# Reworking a minibinder against a DUF2442 domain protein, edit by edit

The target is a DUF2442 domain-containing protein from Eggerthellaceae, and the sequence here may be one domain of it. The binder is an 86-residue minibinder. Every structure below is a computer prediction, and each verdict of better or worse comes from scoring those predicted complexes, not from an experiment.

Target sequence: MWYPVLDEERGMVMNKSQPDLVEVVAEGGCLLLLEFETGELRRLDVSSFLKRGGAYERLRDDEYLKLVRIIDGGMALGWPDGQEVYPEALFAMSERVR

Starting binder sequence: MVELTIRLKKGVYSIYVRDDEGNAVYARLEEEQFRRLYSHLKAGRYGEALAILRRYARHPGDPSQPLPSEEAIRAFRRFVERFLAQ

Predicted starting complex, target first:
């Protein structure tokens, strides 16, 4: 009857400067609308990631782009075939919507 | 300021270390990899600790970023010790 250890989640932060993501919506055309825990909205254009080649070419497909998920507790974005957008890119490559 | 994050979910450690100059590593480690990382941190083998973080870094495409400073990795050691003590 003991299962608590297998499902435990723990975390710790120090001097965290970037809020966590809470929502992502694929708008098509390599565009993602991002909502952060502060309520800030930003739009991220991942078309430059297509130049990385390989698996990243799939982000051109709007049906695949829609499969984006928030991962690592709000620190990053990921897709089923392993494409990721890492923390620094979320702000550096996005523009505030409001 | 040195920015540090560690999150554990379903046996996977997500780790972010960013030094004062903005050099950062974002890595995802399974339990064995995290144990090896901590073994190096405890021993003061910071080059090996950084090598583990770089090996498992999640910078797909071109992760040609400089690694965090030794000062940041020493701060990360203390941070990990606090995380494990809770």
């Amino acid at each position: 009857m003991w299962y608590p250890v297998l499902d435990e989640e723990r975390g710790m932060v120090m001097n965290k400067s970037q809020p966590d993501l809470v929502e992502v919506v694929a708008e098509g055309g390599c565009l993602l609308l991002l909502e952060f825990e502060t309520g800030e909205l930003r739009r991220l254009d991942v078309s430059s990631f297509l130049k990385r080649g390989g698996a990243y070419e799939r982000l051109r497909d709007d049906e695949y782009l829609k499969l984006v998920r928030i991962i690592d507790g709000g620190m990053a974005l990921g897709w089923p075939d392993g494409q990721e957008v890492y923390p620094e890119a979320l702000f550096a490559m996005s523009e505030r919507v409001r | 300021m040195v920015e540090l994050t560690i999150r554990l979910k379903k046996g996977v450690y997500s780790i972010y270390v960013r030094d004062d100059e903005g050099n950062a590593v974002y890595a995802r480690l399974e339990e064995e990899q995290f144990r090896r990382l901590y073994s190096h941190l405890k021993a003061g083998r910071y080059g090996e600790a950084l090598a583990i973080l770089r090996r498992y870094a999640r910078h797909p495409g071109d992760p040609s970023q400089p690694l965090p400073s030794e000062e940041a990795i020493r701060a990360f050691r203390r941070f990990v010790e606090r995380f494990l003590a809770q």

The site centers on the target strand from E9 to M14, which runs into a loop at N15, K16 and S17. Beside it lie D72 to A76, E84, and a patch formed by Y86, P87 and E88. It mixes exposed methionines with a good deal of acid. In the starting model, the binder's first strand (E3 to K9) pairs with the target strand through backbone H-bonds at L4, I6 and L8. The binder's helix 3 covers the same strand with F79, R82 and F83, while Y16, Y26 and R28 reach the acidic side. Each trial below was compared with the incumbent, meaning the best design so far.

## Trial 1: L8F + Y16H + F79E

Binder L8, in strand 1, made backbone H-bonds with target R10. Y16, in strand 2, packed against target M75 and E88 and H-bonded to E88. F79, in helix 3, sat on target M12, V13 and M14. Where L8F + Y16H + F79E was made, this binder's affinity was predicted to slip, and by a large margin. The incumbent stayed. The model gave no reliable placement for the new side chains, so there are no new contacts to read. A charged glutamate facing a nonpolar stretch is a plausible problem, but the three edits can't be separated.

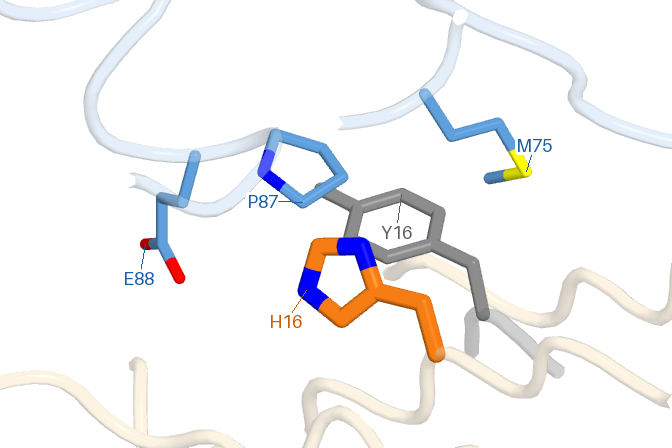
Close-up of Y16H, with the old side chain in gray, the new one in orange and target residues M75, P87 and E88 in blue. Dashes in these pictures mark polar contacts in a single prediction; some don't hold up in repeat predictions, and the text doesn't count them.

## Trial 2: E3R

Binder E3, at the start of strand 1, packed on target N15 and H-bonded to target S17. In our computational screen, E3R was predicted to weaken binding severely, so the incumbent stayed. The predicted complex was too uncertain to assign contacts to R3. The likely trouble is charge: the edit puts a positive side chain near target K16.

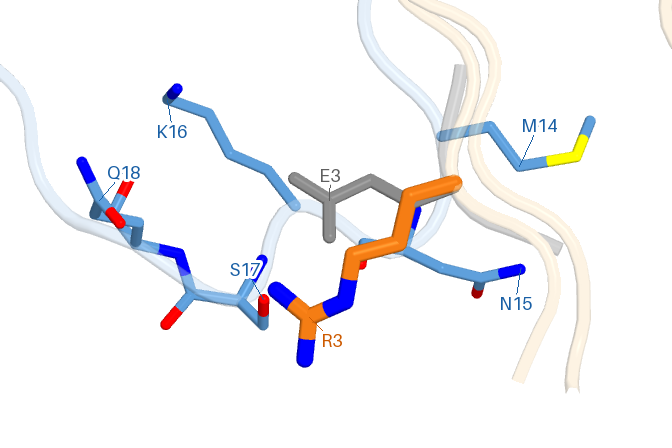
Close-up of E3R, laid onto the earlier design's pose, with target residues M14, N15, K16, S17 and Q18.

## Trial 3: R82A

Binder R82, in helix 3, packed on target M12. With R82A engineered into this binder, the target was predicted to find it an essentially unchanged partner, and the incumbent was kept. A82 still touched M12, although binder R58 lost its packing on target E84. Arginine's extra length and charge apparently added little here, which fits its having no charged partner in the model.

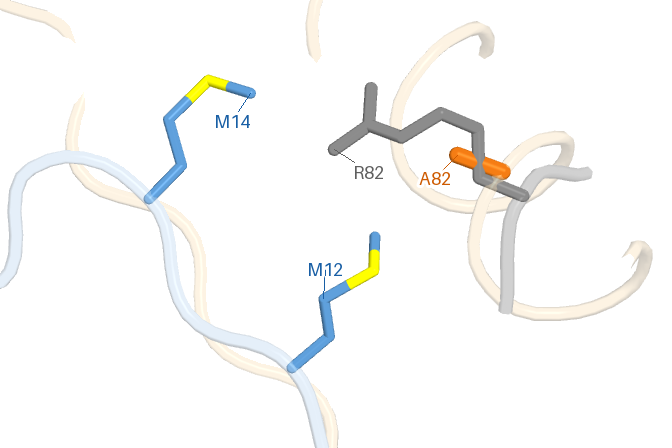
Close-up of R82A, with target residues M12 and M14.

## Trial 4: K9I

Binder K9, near the end of strand 1, packed on target E9. Taken alone, the K9I variant may well bind the target more tightly than the incumbent, according to the prediction. It became the new incumbent. I9 packed on target D7, E8 and D72 instead. Binder E3 also gained packing on S17, while F83 lost its backbone H-bond to R10. The gain may reflect the broader contact made by the nonpolar side chain, even among acidic neighbors.

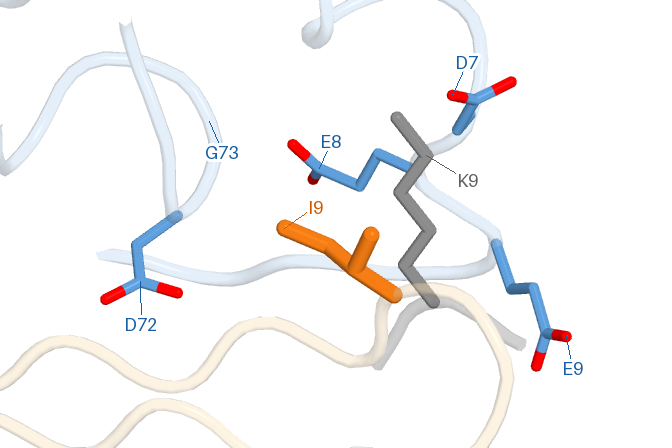
Close-up of K9I, with target residues D7, E8, E9, D72 and G73.

## Trial 5: L4D + L8P + R18M

Binder L4 paired with target M14 through the backbone and packed on its side chain. L8 paired with target E9 and R10 and packed on E9. R18, in strand 2, had no steady target contact. L4D + L8P + R18M was predicted to leave the binder's hold on the target much looser than the incumbent's, so the I9 design stayed. No trustworthy pose emerged. Aspartate is a poor match for a methionine and proline is a poor fit in a paired strand, but the trial doesn't show which edit mattered.

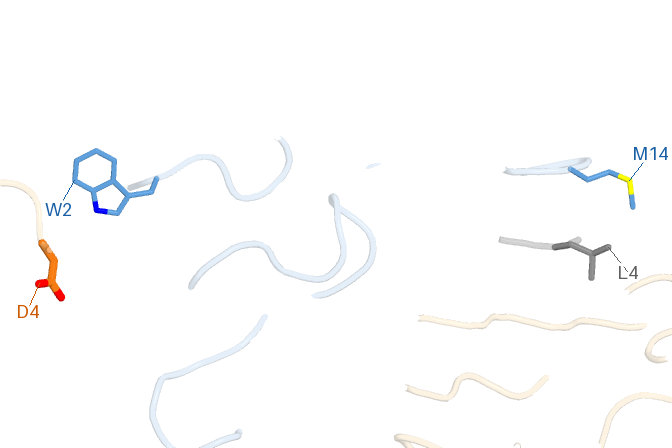
Close-up of L4D, laid onto the earlier design's pose, with target residues W2 and M14.

## Trial 6: L4M

This edit returned to binder L4, with its backbone pairing and side-chain packing on target M14. Where L4M was made, this binder's affinity was predicted to be about preserved, and the incumbent was kept. M4 made the same contacts as L4. That is unsurprising, since both side chains are nonpolar and similar in size.

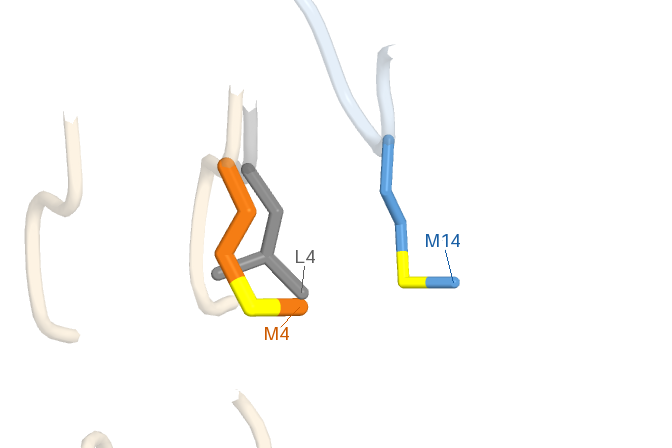
Close-up of L4M, with target residue M14.

## Trial 7: E3Q

In the incumbent, binder E3 packed on target N15 and S17 and H-bonded to S17. In our computational screen, E3Q was predicted to weaken binding, and the incumbent stayed. Q3 kept the H-bond to S17 but lost the packing. Glutamine is close to glutamate in size but has no charge, so the negative charge itself probably helps near K16.

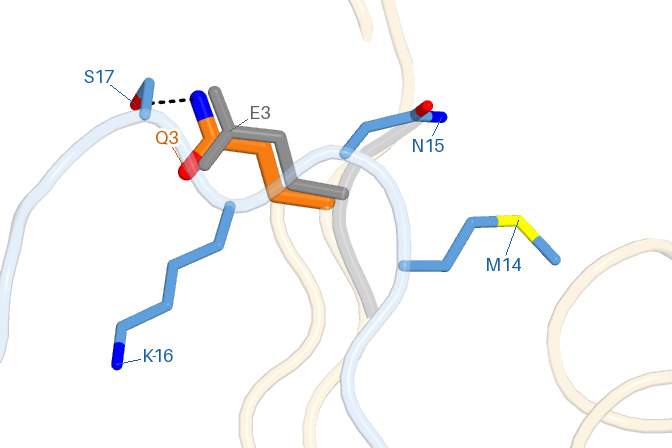
Close-up of E3Q, with target residues M14, N15, K16 and S17.

## Trial 8: I9R

Binder I9 packed on target D7, E8 and D72. With I9R engineered in, the target was predicted to find the binder a looser partner, so I9 was retained. R9 packed on target E9 and formed a salt bridge with it, and binder R18 gained a salt bridge with target E88. Two new charge pairs did not make up for the change, which suggests that nonpolar contact counts for more at this position.

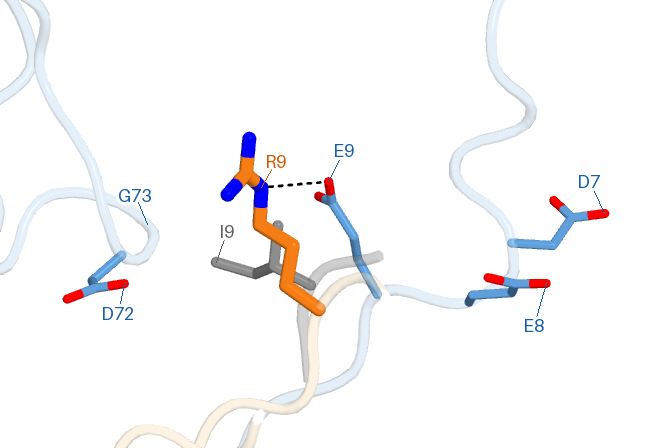
Close-up of I9R, with target residues D7, E8, E9, D72 and G73.

## Trial 9: S14W

Binder S14, in strand 2, H-bonded to target D72 and packed on it. Taken alone, the S14W variant may well bind the target far less tightly than the incumbent, by this prediction. The incumbent stayed. W14 had no dependable placement. The simplest reading is size: tryptophan is much bulkier than the serine that fit beside D72.

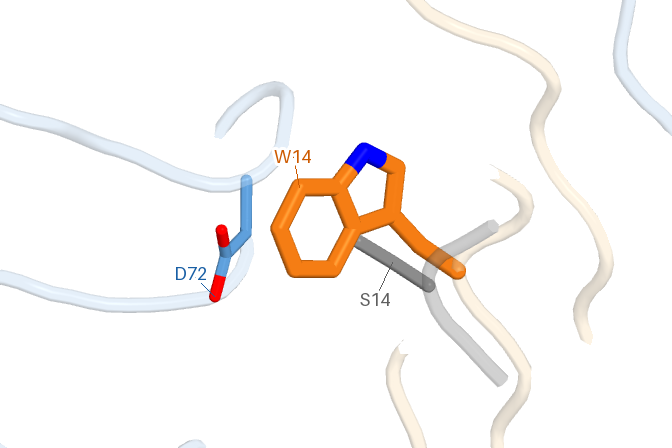
Close-up of S14W, with target residue D72.

## Trial 10: Y26I

Binder Y26, in strand 3, H-bonded to target D72 and packed on D72, M75, A76 and P87. Y26I was predicted to leave the binder's hold on the target about as it was, and the incumbent was kept. I26 gave up the H-bond and packed only on target Y86 and P87. The listed contacts shrank without a matching penalty, and they don't explain why.

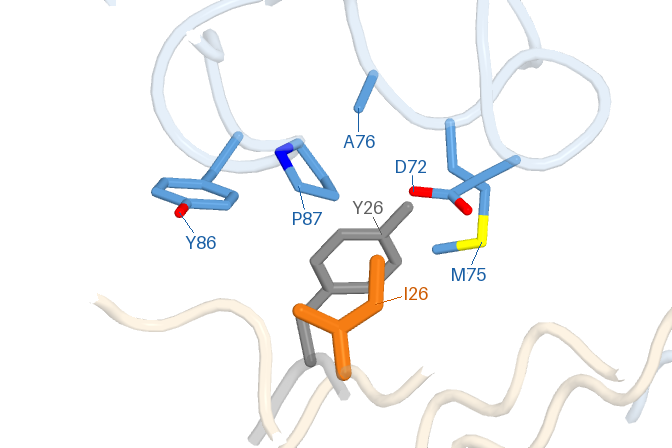
Close-up of Y26I, with target residues D72, M75, A76, Y86 and P87.

## Trial 11: F83P

Binder F83, in helix 3, packed on target R10, G11 and M12. Where F83P was made, this binder's affinity was predicted to slip badly, so the incumbent stayed. P83 had no steady target contact. L8 lost its pairing with R10 and R82 left M12, while binder E31, F34 and L84 picked up contacts with target Y3 and P4. Proline commonly disrupts helices, and it also removes the aromatic ring, so either could underlie the shift.

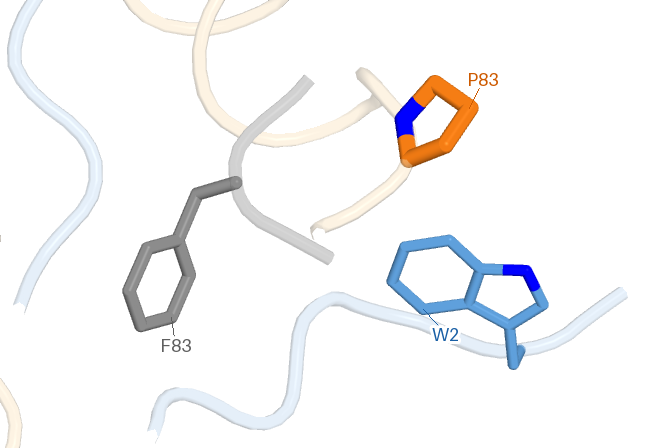
Close-up of F83P, with the old binder laid onto the new pose and target residue W2.

## Trial 12: E3D + L4I + A24S

Binder E3 packed on target N15 and S17 and H-bonded to S17. L4 paired with and packed on M14, and A24, in strand 3, only grazed target E88. In our computational screen, E3D + L4I + A24S was predicted to weaken binding, and none of the three was carried forward. D3 kept its H-bond but lost its packing, I4 matched L4's contacts, and S24 gained an H-bond to E88. Aspartate's shorter side chain may be the cost, though the edits came together.

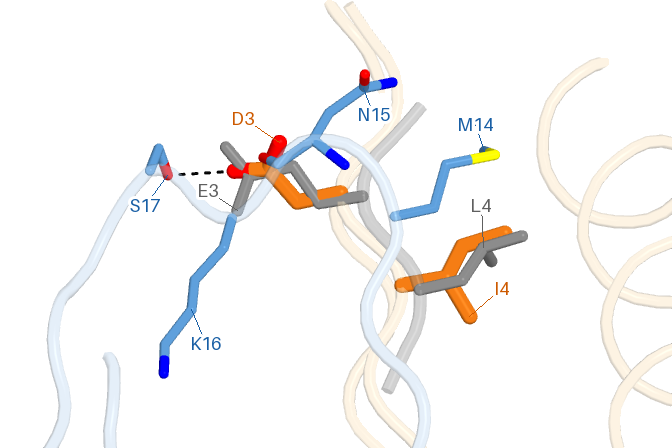
Close-up of E3D and L4I, with target residues M14, N15, K16 and S17.

## Trial 13: T5V

Binder T5, in strand 1, packed on target V13 and M75. With T5V engineered in, the target was predicted to find the binder a tighter partner, and V5 joined I9 in the new incumbent. V5 packed on V13 and K16, losing M75. Binder R7 also no longer sat close to the like-charged K16. A fully nonpolar side chain probably suits V13 better than threonine does.

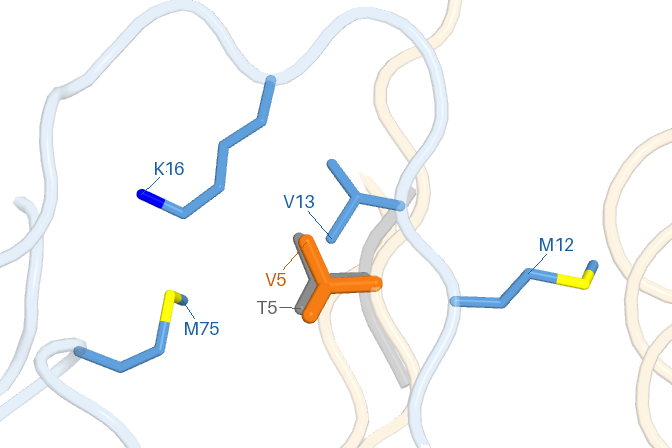
Close-up of T5V, with target residues M12, V13, K16 and M75.

## Trial 14: E30N

Binder E30, in a loop, had no steady target contact. Taken alone, the E30N variant may well bind the target less tightly than the incumbent, the prediction says, so E30 was kept. N30 touched nothing on the target either. Elsewhere, R58 gained contacts with target Y86 and F83 regained its backbone H-bond to R10, while Y16 lost packing on E88 and Y26 on A76. These mixed changes don't explain the result.

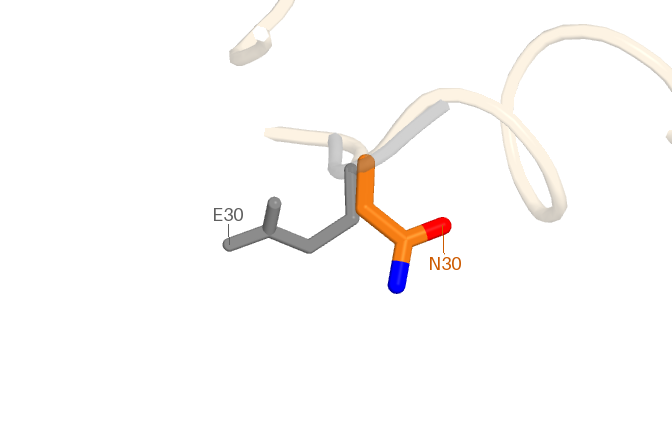
Close-up of E30N, where no target residue is close enough to be drawn.

## Trial 15: E3V

By now, binder E3 packed on target N15, K16 and S17, with H-bonds to both the backbone and the side chain of S17. E3V was predicted to leave the binder's hold on the target looser than the incumbent's, so E3 stayed. V3 still packed on N15 and K16 but lost both H-bonds, and R7 again sat near K16. Valine can offer neither a charge nor a side-chain H-bond, which is the likely reason.

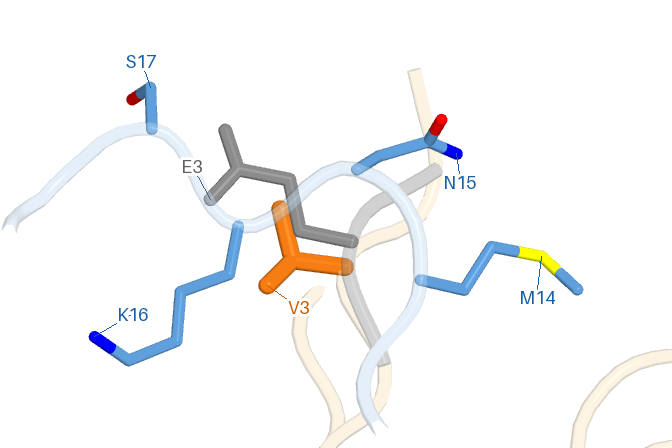
Close-up of E3V, with target residues M14, N15, K16 and S17.

## Trial 16: A24S + Y26W + Q65R

Binder A24 barely reached target E88. Y26 H-bonded to D72 and packed on D72, M75, A76 and P87, and Q65, in a loop, had no steady contact. Where A24S + Y26W + Q65R was made, this binder's affinity was predicted to climb, and all three edits entered the new incumbent. S24 H-bonded to E88. W26 kept the D72 H-bond and gained packing on Y86, though it lost M75, which V5 now reached. R65 came only marginally close to E88. Tryptophan's larger aromatic surface may help, but no single edit can claim the gain.

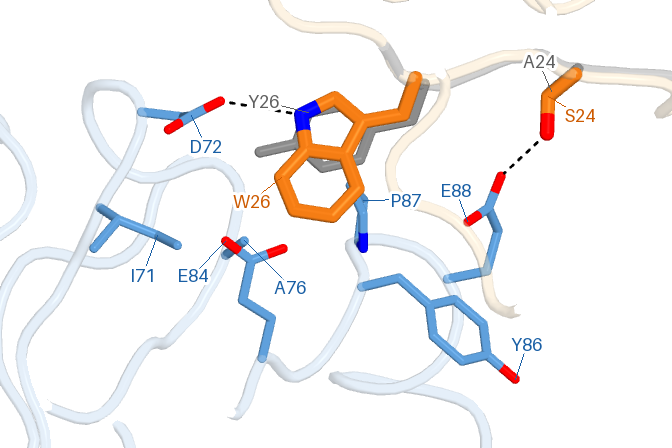
Close-up of Y26W and A24S, with target residues I71, D72, A76, E84, Y86, P87 and E88.

## Trial 17: M1D + F79M + F83Y

Binder M1 packed on target N15, F79 on M12, V13 and M14, and F83 on R10, G11 and M12, with a backbone H-bond to R10. In our computational screen, M1D + F79M + F83Y was predicted to weaken binding, and the incumbent stayed. D1 still packed on N15, but M79 lost V13. Y83 kept its packing and had a side-chain H-bond to R10 in place of the backbone one. Losing the aromatic ring at 79 may have hurt, but the trial doesn't isolate it.

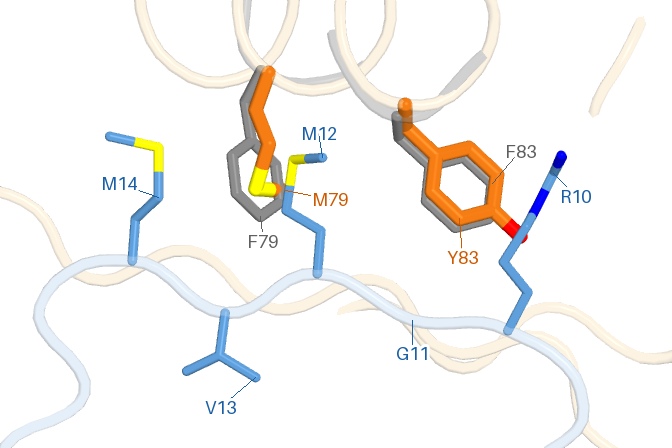
Close-up of F83Y and F79M, with target residues R10, G11, M12, V13 and M14.

## Trial 18: K10N

Binder K10, in the loop after strand 1, lay at the edge of target D7 and E9. With K10N engineered in, the target was predicted to find the binder an essentially unchanged partner, so K10 was kept. N10 made similarly marginal contact with target V5 and E8. With so little contact before or after, a small effect is reasonable.

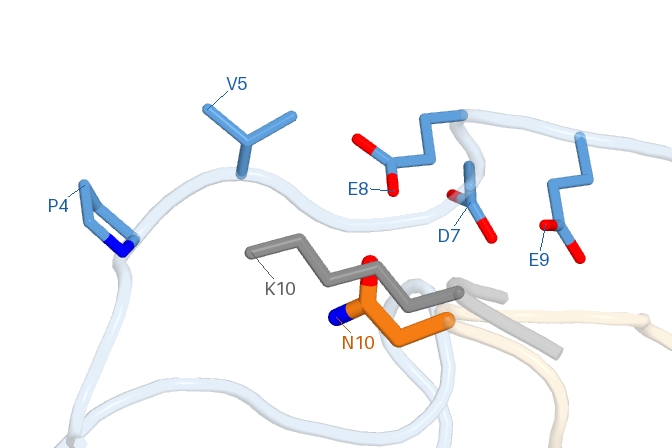
Close-up of K10N, with target residues P4, V5, D7, E8 and E9.

## The best design and what this target wants

The best design was the one from trial 16, which carries T5V, K9I, A24S, Y26W and Q65R. It was predicted to bind far better than the starting binder.

Final binder sequence: MVELVIRLIKGVYSIYVRDDEGNSVWARLEEEQFRRLYSHLKAGRYGEALAILRRYARHPGDPSRPLPSEEAIRAFRRFVERFLAQ

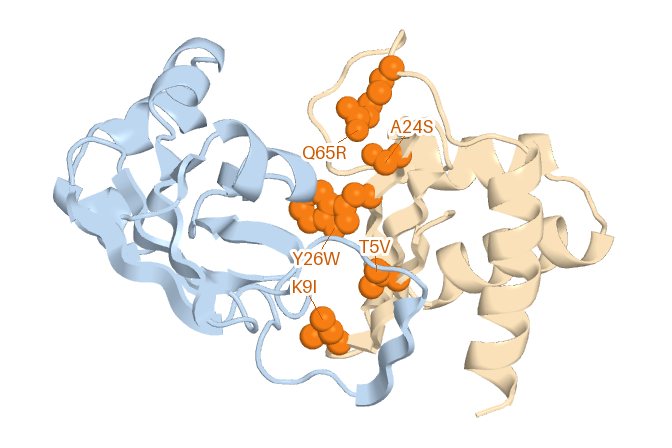
The whole final complex, with the target in pale blue, the binder in pale orange and the side chains that differ from the start shown as orange spheres.

The predictions favor a binder whose first strand pairs with target strand E9 to M14 and presents nonpolar side chains along it. Valine did better than threonine at position 5, and isoleucine did better than either lysine or arginine at position 9, despite the acidic surroundings. At position 4, leucine and methionine were interchangeable.

Position 3 is the exception in that strand. Glutamate outperformed arginine, glutamine and valine there, and aspartate appeared only in a losing combination. The predictions favor keeping both its charge and its length beside target N15, K16 and S17.

On helix 3, keep F83 over the target's R10 to M12 and avoid proline. Keeping F79 is also sensible, although its replacements were tested only alongside other edits. R82 can be trimmed to alanine at little predicted cost.

Facing target D72, position 14 wants a small polar residue such as serine, not tryptophan. Position 26 is more forgiving: isoleucine matched tyrosine, and tryptophan was favored only as part of a trio. Binder R7 and R28 form salt bridges with target acids in the final model, but neither was ever varied, so their importance is untested.

More broadly, avoid adding charge solely to match the target's acids, and be wary of changes that look harmless because they touch nothing. E30N was predicted to cost affinity without any direct contact to explain it.